The target was a TIR domain-containing protein from Aspergillus: MIERAESCSLHSPWEPSEATVAPQQLISHAYNCIIFYRWTSPDGMSERGRVMARLVAEMMEEAKRRVWLDQWEMRRDTTPDQVVRRISDIFLSVPKVVILAAPGDWNRFTNADDIHRWEWELSLQSDKKIWILRYGVPETTQTLSKEQLATDLRKHSGRLADLVMNGNIQVRVLTMDNLKRVLREVV

The starting design was a helical minibinder of 68 residues: MTREEKIKQIKEIMDPILITGKFSPEVLKKISEGMRKFLEEHSGELSEDDIELIEDFLEILALLRKRQ

Modelled complex:
Amino acid sequence: MIERAESCSLHSPWEPSEATVAPQQLISHAYNCIIFYRWTSPDGMSERGRVMARLVAEMMEEAKRRVWLDQWEMRRDTTPDQVVRRISDIFLSVPKVVILAAPGDWNRFTNADDIHRWEWELSLQSDKKIWILRYGVPETTQTLSKEQLATDLRKHSGRLADLVMNGNIQVRVLTMDNLKRVLREVV
Amino acid sequence: MTREEKIKQIKEIMDPILITGKFSPEVLKKISEGMRKFLEEHSGELSEDDIELIEDFLEILALLRKRQ
Repeated sequence: MIERAESCSLHSPWEPSEATVAPQQLISHAYNCIIFYRWTSPDGMSERGRVMARLVAEMMEEAKRRVWLDQWEMRRDTTPDQVVRRISDIFLSVPKVVILAAPGDWNRFTNADDIHRWEWELSLQSDKKIWILRYGVPETTQTLSKEQLATDLRKHSGRLADLVMNGNIQVRVLTMDNLKRVLREVV
Repeated sequence: MTREEKIKQIKEIMDPILITGKFSPEVLKKISEGMRKFLEEHSGELSEDDIELIEDFLEILALLRKRQ
């Protein structure tokens, strides 16, 4: 299993998505989307994000959508710098981003070195379609809104909240009742 | 137990499994077997929505059981 974003340097040579890059990875491993997620709860007591991401990825693969998932693509001992490089390399070639979000996943966003925060920034600064799939919260008009997402994020990062308001995003809430229906929209 | 009460109980079993990420393959298998048996015994009394929900839960449980 790959653990991400605990305490790492984010000073890798990240490039904007418009850079010209050789498409060798695209030719060999074309992907419909990439999934970003916080692996564990902030207190380390649950691997909910790892499990949810794998479930979402497997359901999308059954629907014939190829998913880039770090659990499948990288070794457990991959360093934070290697994670950033691998994601930077593949990000140019995926048309769509899925970000999973549960209560507490943003607690470390006050740390500028947090890799998951960087994944949010990378996504929101791109032109890609971004699906924010919230879980562990009830489905309401508020939890489905981009505005409430930004309000909630502002408690942890004003920068990300501002980016959300300008991003190409759709917000959904995953529950056991709606999981297949919501993922049909995403695929 | 009524049909409605059983469906509610099934939903209450599934939500914590996904949210906590803690489950055993044996528990998941027993839950799956119980849901299949419930469908076999009561499908004629269930709405199409209820049947689809239980079948969706069975698919989710199967995917979770494939994990190491």

The site comprised a target helix spanning R48 to E62, the preceding loop at S46 and E47, the loop residue Y135, and a segment from L174 to R184. It mixed hydrophobic residues, including M52, L55, M59, M176 and L179, with charged ones such as R54, D177 and K180. The starting design had no reliably predicted position on the target. All structures and binding effects described here were computed, not measured.

## Design 1: positions 15, 19 and 23

Substituting D to V at position 15, I to S at position 19 and F to V at position 23 gave a design that underperformed the start in silico. Neither docked convincingly, so contacts could not explain the difference.

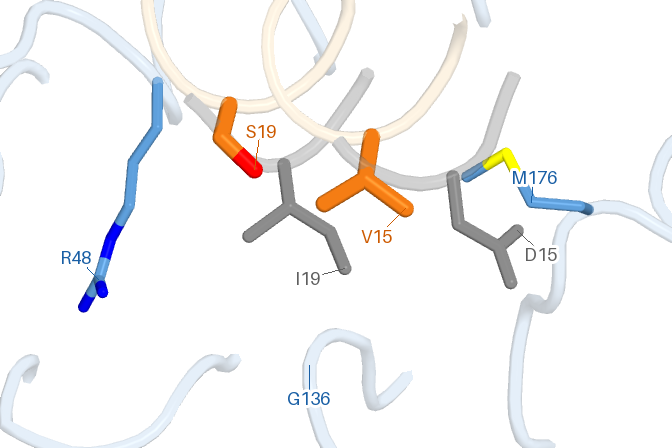
I to S at position 19 and D to V at position 15, with old side chains gray, new ones orange, and target R48, G136 and M176 blue. In every panel, a dashed line is a polar contact in that particular model; the text follows the consensus of the predictions, so the two can differ.

## Design 2: positions 56, 59 and 64

The combination of D to E at position 56, E to K at position 59 and L to D at position 64 was predicted to impair binding. These helix 3 substitutions left the placement unresolved, and the start remained the current lead.

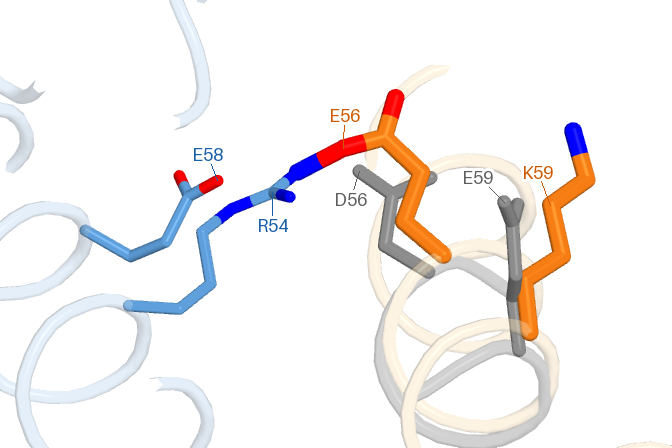
D to E at position 56 and E to K at position 59 near target R54 and E58, with the old binder superimposed on the new pose.

## Design 3: positions 57, 60 and 67

With F to Y at position 57, I to V at position 60 and R to M at position 67, the design outperformed the start in silico and became the current lead. A defined interface appeared along helix 3. Binder Y57 lay against target M176 and hydrogen-bonded to D177, V60 nestled among target L55, M59, M176 and L179, and M67 covered target V51, R54 and L55. Adding a hydroxyl near D177 and removing a positive charge near R54 may both have helped, but their effects were not separated.

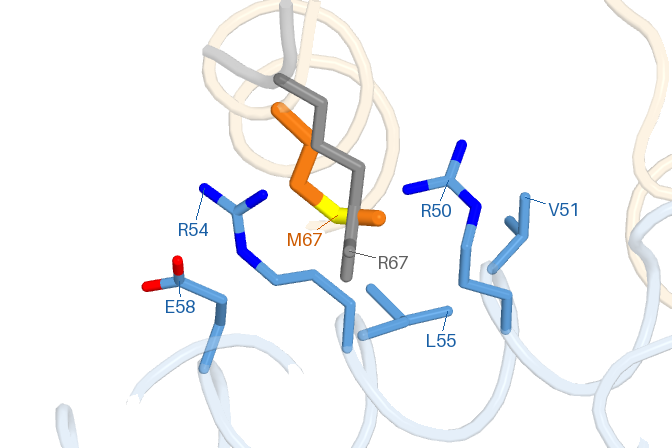
R to M at position 67, with target V51, R54 and L55.

## Design 4: position 63

L to A at position 63 was predicted to be advantageous and was retained. Leucine had rested on target L55 and E62, whereas alanine only grazed L55, E58 and M59. Binder I17 now reached target M176, E52 formed a salt bridge with target R184, and E59 packed against target K180. Binder K22 and V60 lost contact with target S46 and M176, respectively, and Y57 lost its hydrogen bond. The smaller side chain may have let the helices settle more favorably.

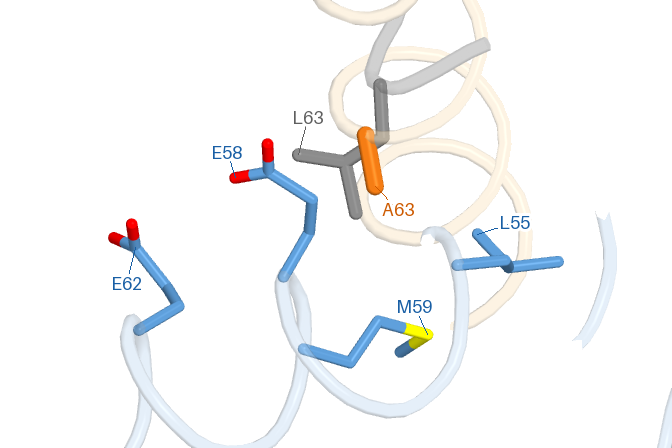
L to A at position 63, with target L55, E58, M59 and E62.

## Design 5: position 17

I to Q at position 17 produced a far poorer predicted binder than the current lead. Isoleucine had contacted target M176, and with glutamine the binder could not be placed reliably. A polar amide was probably an unsuitable partner for that methionine.

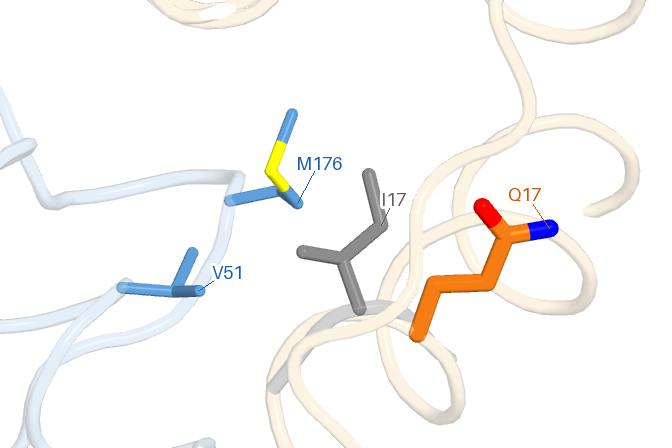
I to Q at position 17, with target V51 and M176.

## Design 6: position 14

M to R at position 14 was predicted to be severely damaging. Binder M14 had also leaned on target M176, and no dependable docking remained, suggesting that this hydrophobic contact could not accommodate a charge.

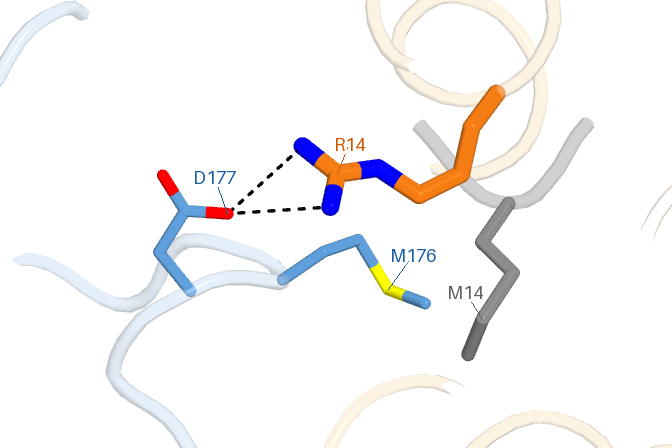
M to R at position 14, with target M176 and D177.

## Design 7: position 59

E to D at position 59 was superior by the score and entered the current lead. Aspartate preserved both the packing and the salt bridge with target K180, while binder D56 gained a salt bridge to target R184. The shorter acid may have fitted helix 3 better to this basic patch.

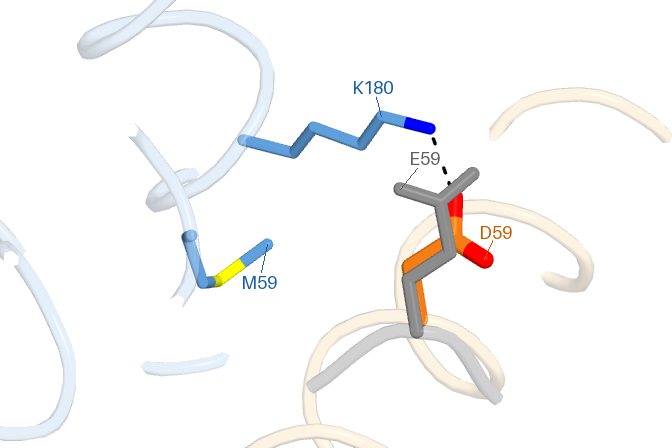
E to D at position 59, with target M59 and K180.

## Design 8: positions 52, 53 and 59

A design carrying E to M at position 52, L to Y at position 53 and D to T at position 59 greatly underperformed the current lead in silico. Binder E52 and D59 had paired with target R184 and K180, and L53 had touched target D177. No clear binding mode survived, plausibly because both acids were gone, although the bulkier tyrosine could also have contributed.

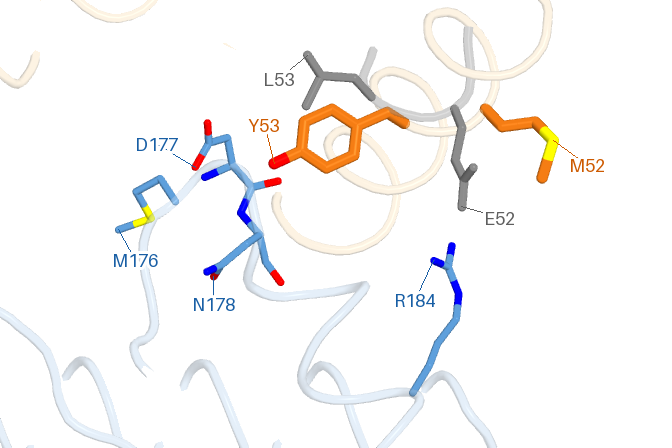
L to Y at position 53 and E to M at position 52, overlaid on the earlier pose beside target D177, N178 and R184.

## Design 9: positions 12, 31 and 56

Together, E to K at position 12, I to L at position 31 and D to N at position 56 were predicted to improve binding, and all were carried forward. Positions 12 and 31 made no persistent target contact before or after. Position 56 stayed against target K180 but exchanged its salt bridge with R184 for hydrogen bonds to the backbone of M176, D177, L179 and K180. Unlike aspartate, asparagine has a side chain that both donates and accepts hydrogen bonds, making it the likeliest contributor, though it was not tested alone. Binder L18 also reached target Y135 and Y57 regained its bond to target D177, although binder D15 now approached that similarly charged residue.

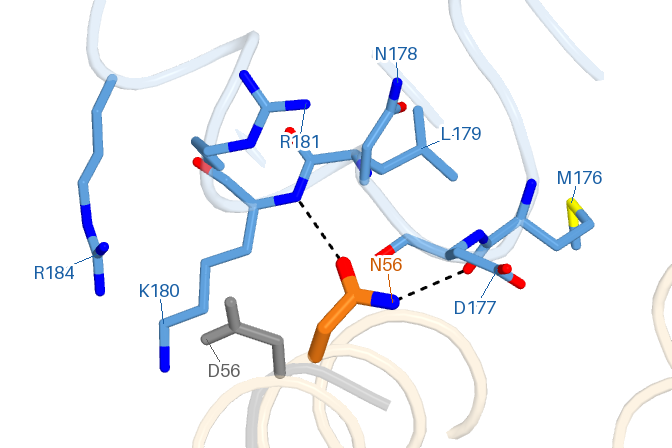
D to N at position 56, with target M176 through R181 and R184.

## Design 10: positions 18, 19 and 60

L to F at position 18, I to D at position 19 and V to F at position 60 yielded a design far inferior by the score. Binder L18 had fitted among target M52, Y135, T175 and M176, V60 had met target L55, M59 and L179, and I19 had made a backbone hydrogen bond to target S46. The variant lacked a trustworthy placement. Its aromatic rings may have overfilled these spaces, though the new charge could share responsibility.

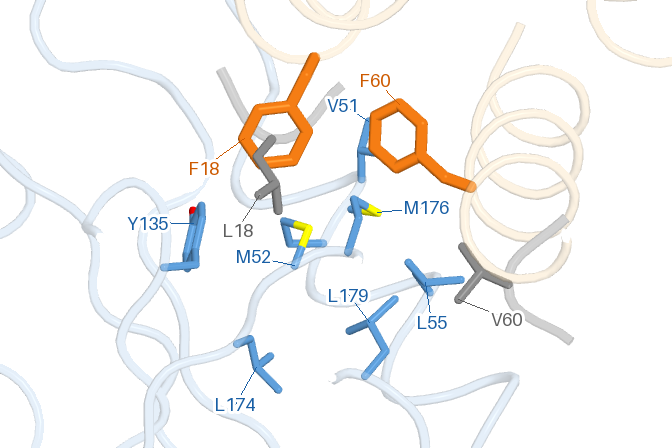
L to F at position 18 and V to F at position 60, with target M52, L55, Y135, M176 and L179.

## Design 11: position 20

T to D at position 20 was predicted to impair binding severely. Threonine had formed a backbone hydrogen bond to target S46, whereas aspartate found no lasting partner, and binder M14 and I17 both left target M176. A charge here appeared to unseat helix 1.

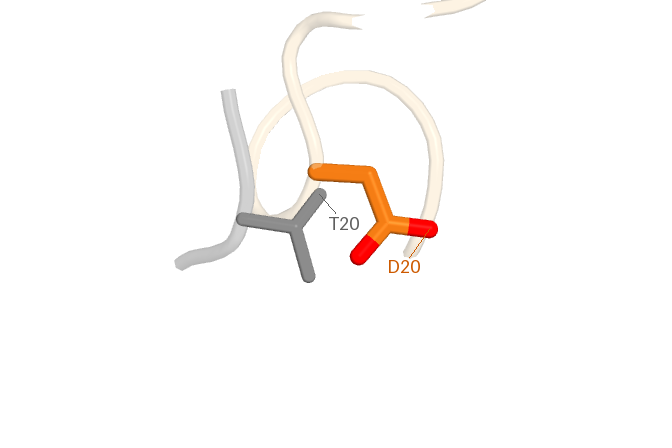
T to D at position 20, with the old binder superimposed on the new pose and no target residue near enough to draw.

## Design 12: positions 17, 18 and 67

Combining I to V at position 17, L to E at position 18 and M to Q at position 67 gave a much poorer predicted binder, with no well-defined complex. Binder I17 and L18 had both contacted target M176, and M67 had lain along target R54. Burying glutamate in the largely hydrophobic surroundings of L18 was probably costly, but any of the substitutions could have mattered.

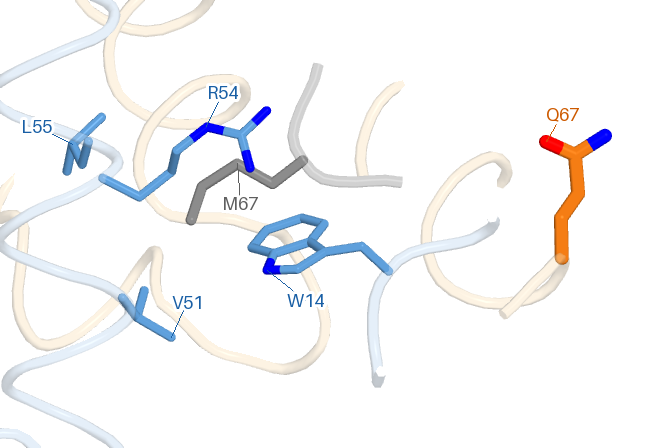
M to Q at position 67, overlaid on the earlier pose beside target W14, V51, R54 and L55.

## Design 13: position 67

On its own, M to Q at position 67 was predicted to be highly damaging. Docking again became uncertain, so this substitution was sufficient to disrupt the modelled interface. Methionine may have suited the aliphatic stem of target R54 better than a polar amide of similar length.

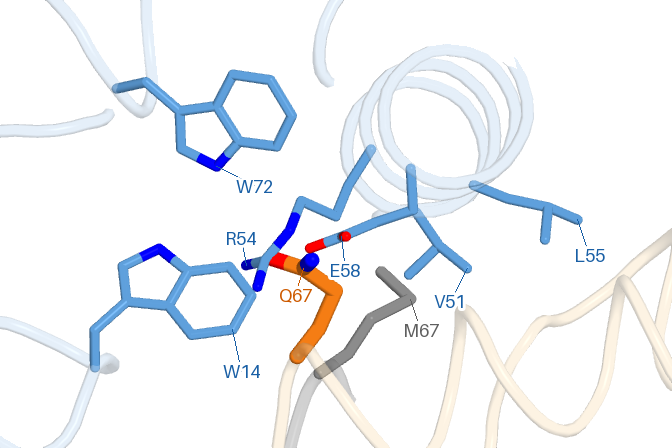
M to Q at position 67, overlaid on the earlier pose with target V51, R54, L55, E58 and W72.

## Design 14: positions 16, 19 and 67

P to K at position 16, I to A at position 19 and M to Q at position 67 together underperformed the current lead in silico by a wide margin. Position 16 stayed out of regular contact, and position 19 lost its bond to target S46. Binder Q67 still touched target R54 and hydrogen-bonded to the backbone of V51, which binder F23 also reached. These gains apparently did not compensate as binder I17 left target M176, and N56 lost its bond to target L179 and its packing against K180.

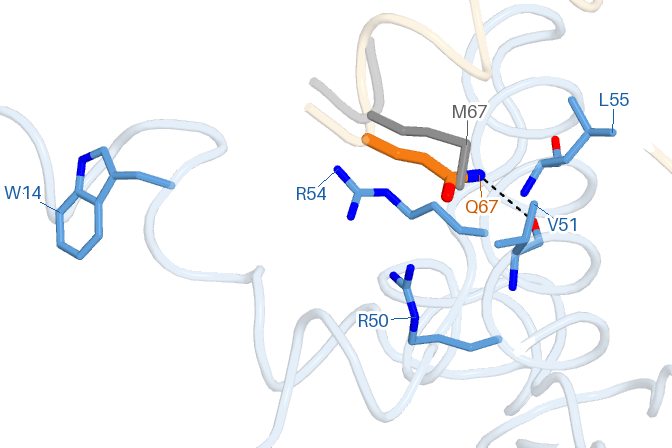
M to Q at position 67, with target R50, V51, R54 and L55.

## Design 15: positions 17, 55 and 67

The design with I to E at position 17, E to D at position 55 and M to A at position 67 was greatly inferior by the score. The binder shifted, position 17 lost target M176, position 55 lost its slight contact with target K180, and L18 withdrew from target M52 and Y135. Binder A67 kept contact with target R54 and added a backbone hydrogen bond to R50. Reduced hydrophobic bulk at positions 17 and 67 was a plausible cause.

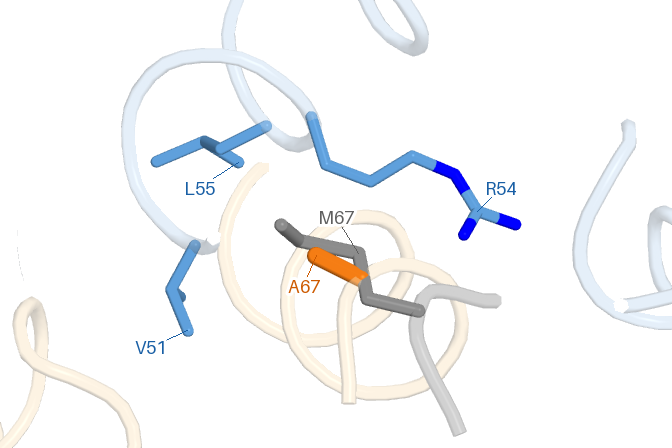
M to A at position 67 near target V51, R54 and L55, with the old binder superimposed on the new pose.

## The resulting interface

Design 9 was the best overall, a far better predicted binder than the start, with a confidently modelled interface. It carried the substitutions of designs 3, 4, 7 and 9: MTREEKIKQIKKIMDPILITGKFSPEVLKKLSEGMRKFLEEHSGELSEDDIELIENYLDVLAALRKMQ

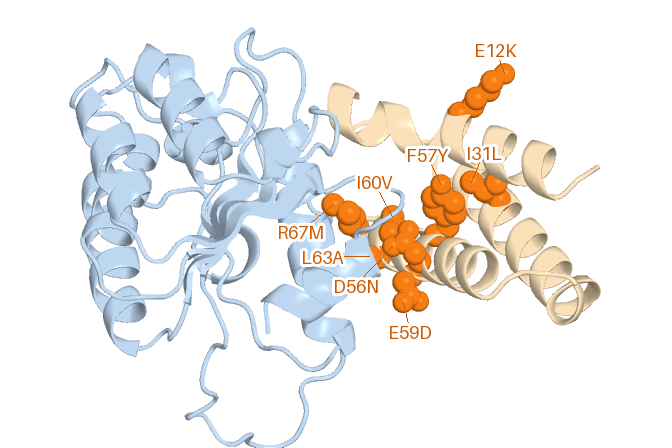
The final complex, with the target pale blue, the binder pale orange and side chains that differ from the start as orange spheres.

The predictions favored a binder that engaged through helices 1 and 3, with nonpolar side chains at the center. Binder M14, I17 and L18 gathered around target M176, V60 and L64 covered target L55, and a small alanine was preferred at position 63. Methionine was favored at position 67, against target R54.

Around this core, the predictions favored matched polar groups: an amide at binder position 56 for the target backbone from M176 to K180, tyrosine at 57 for target D177, and a short acid at 59 for target K180. Binder K11 and K66, never varied, supplied salt bridges to target D177 and E62, while I19 and T20 held target S46. Single substitutions argued against arginine at 14, glutamine at 17 or 67, and aspartate at 20. Combined substitutions argued, less conclusively, against aromatic rings at 18 and 60 and against removing the acids at 52 and 59.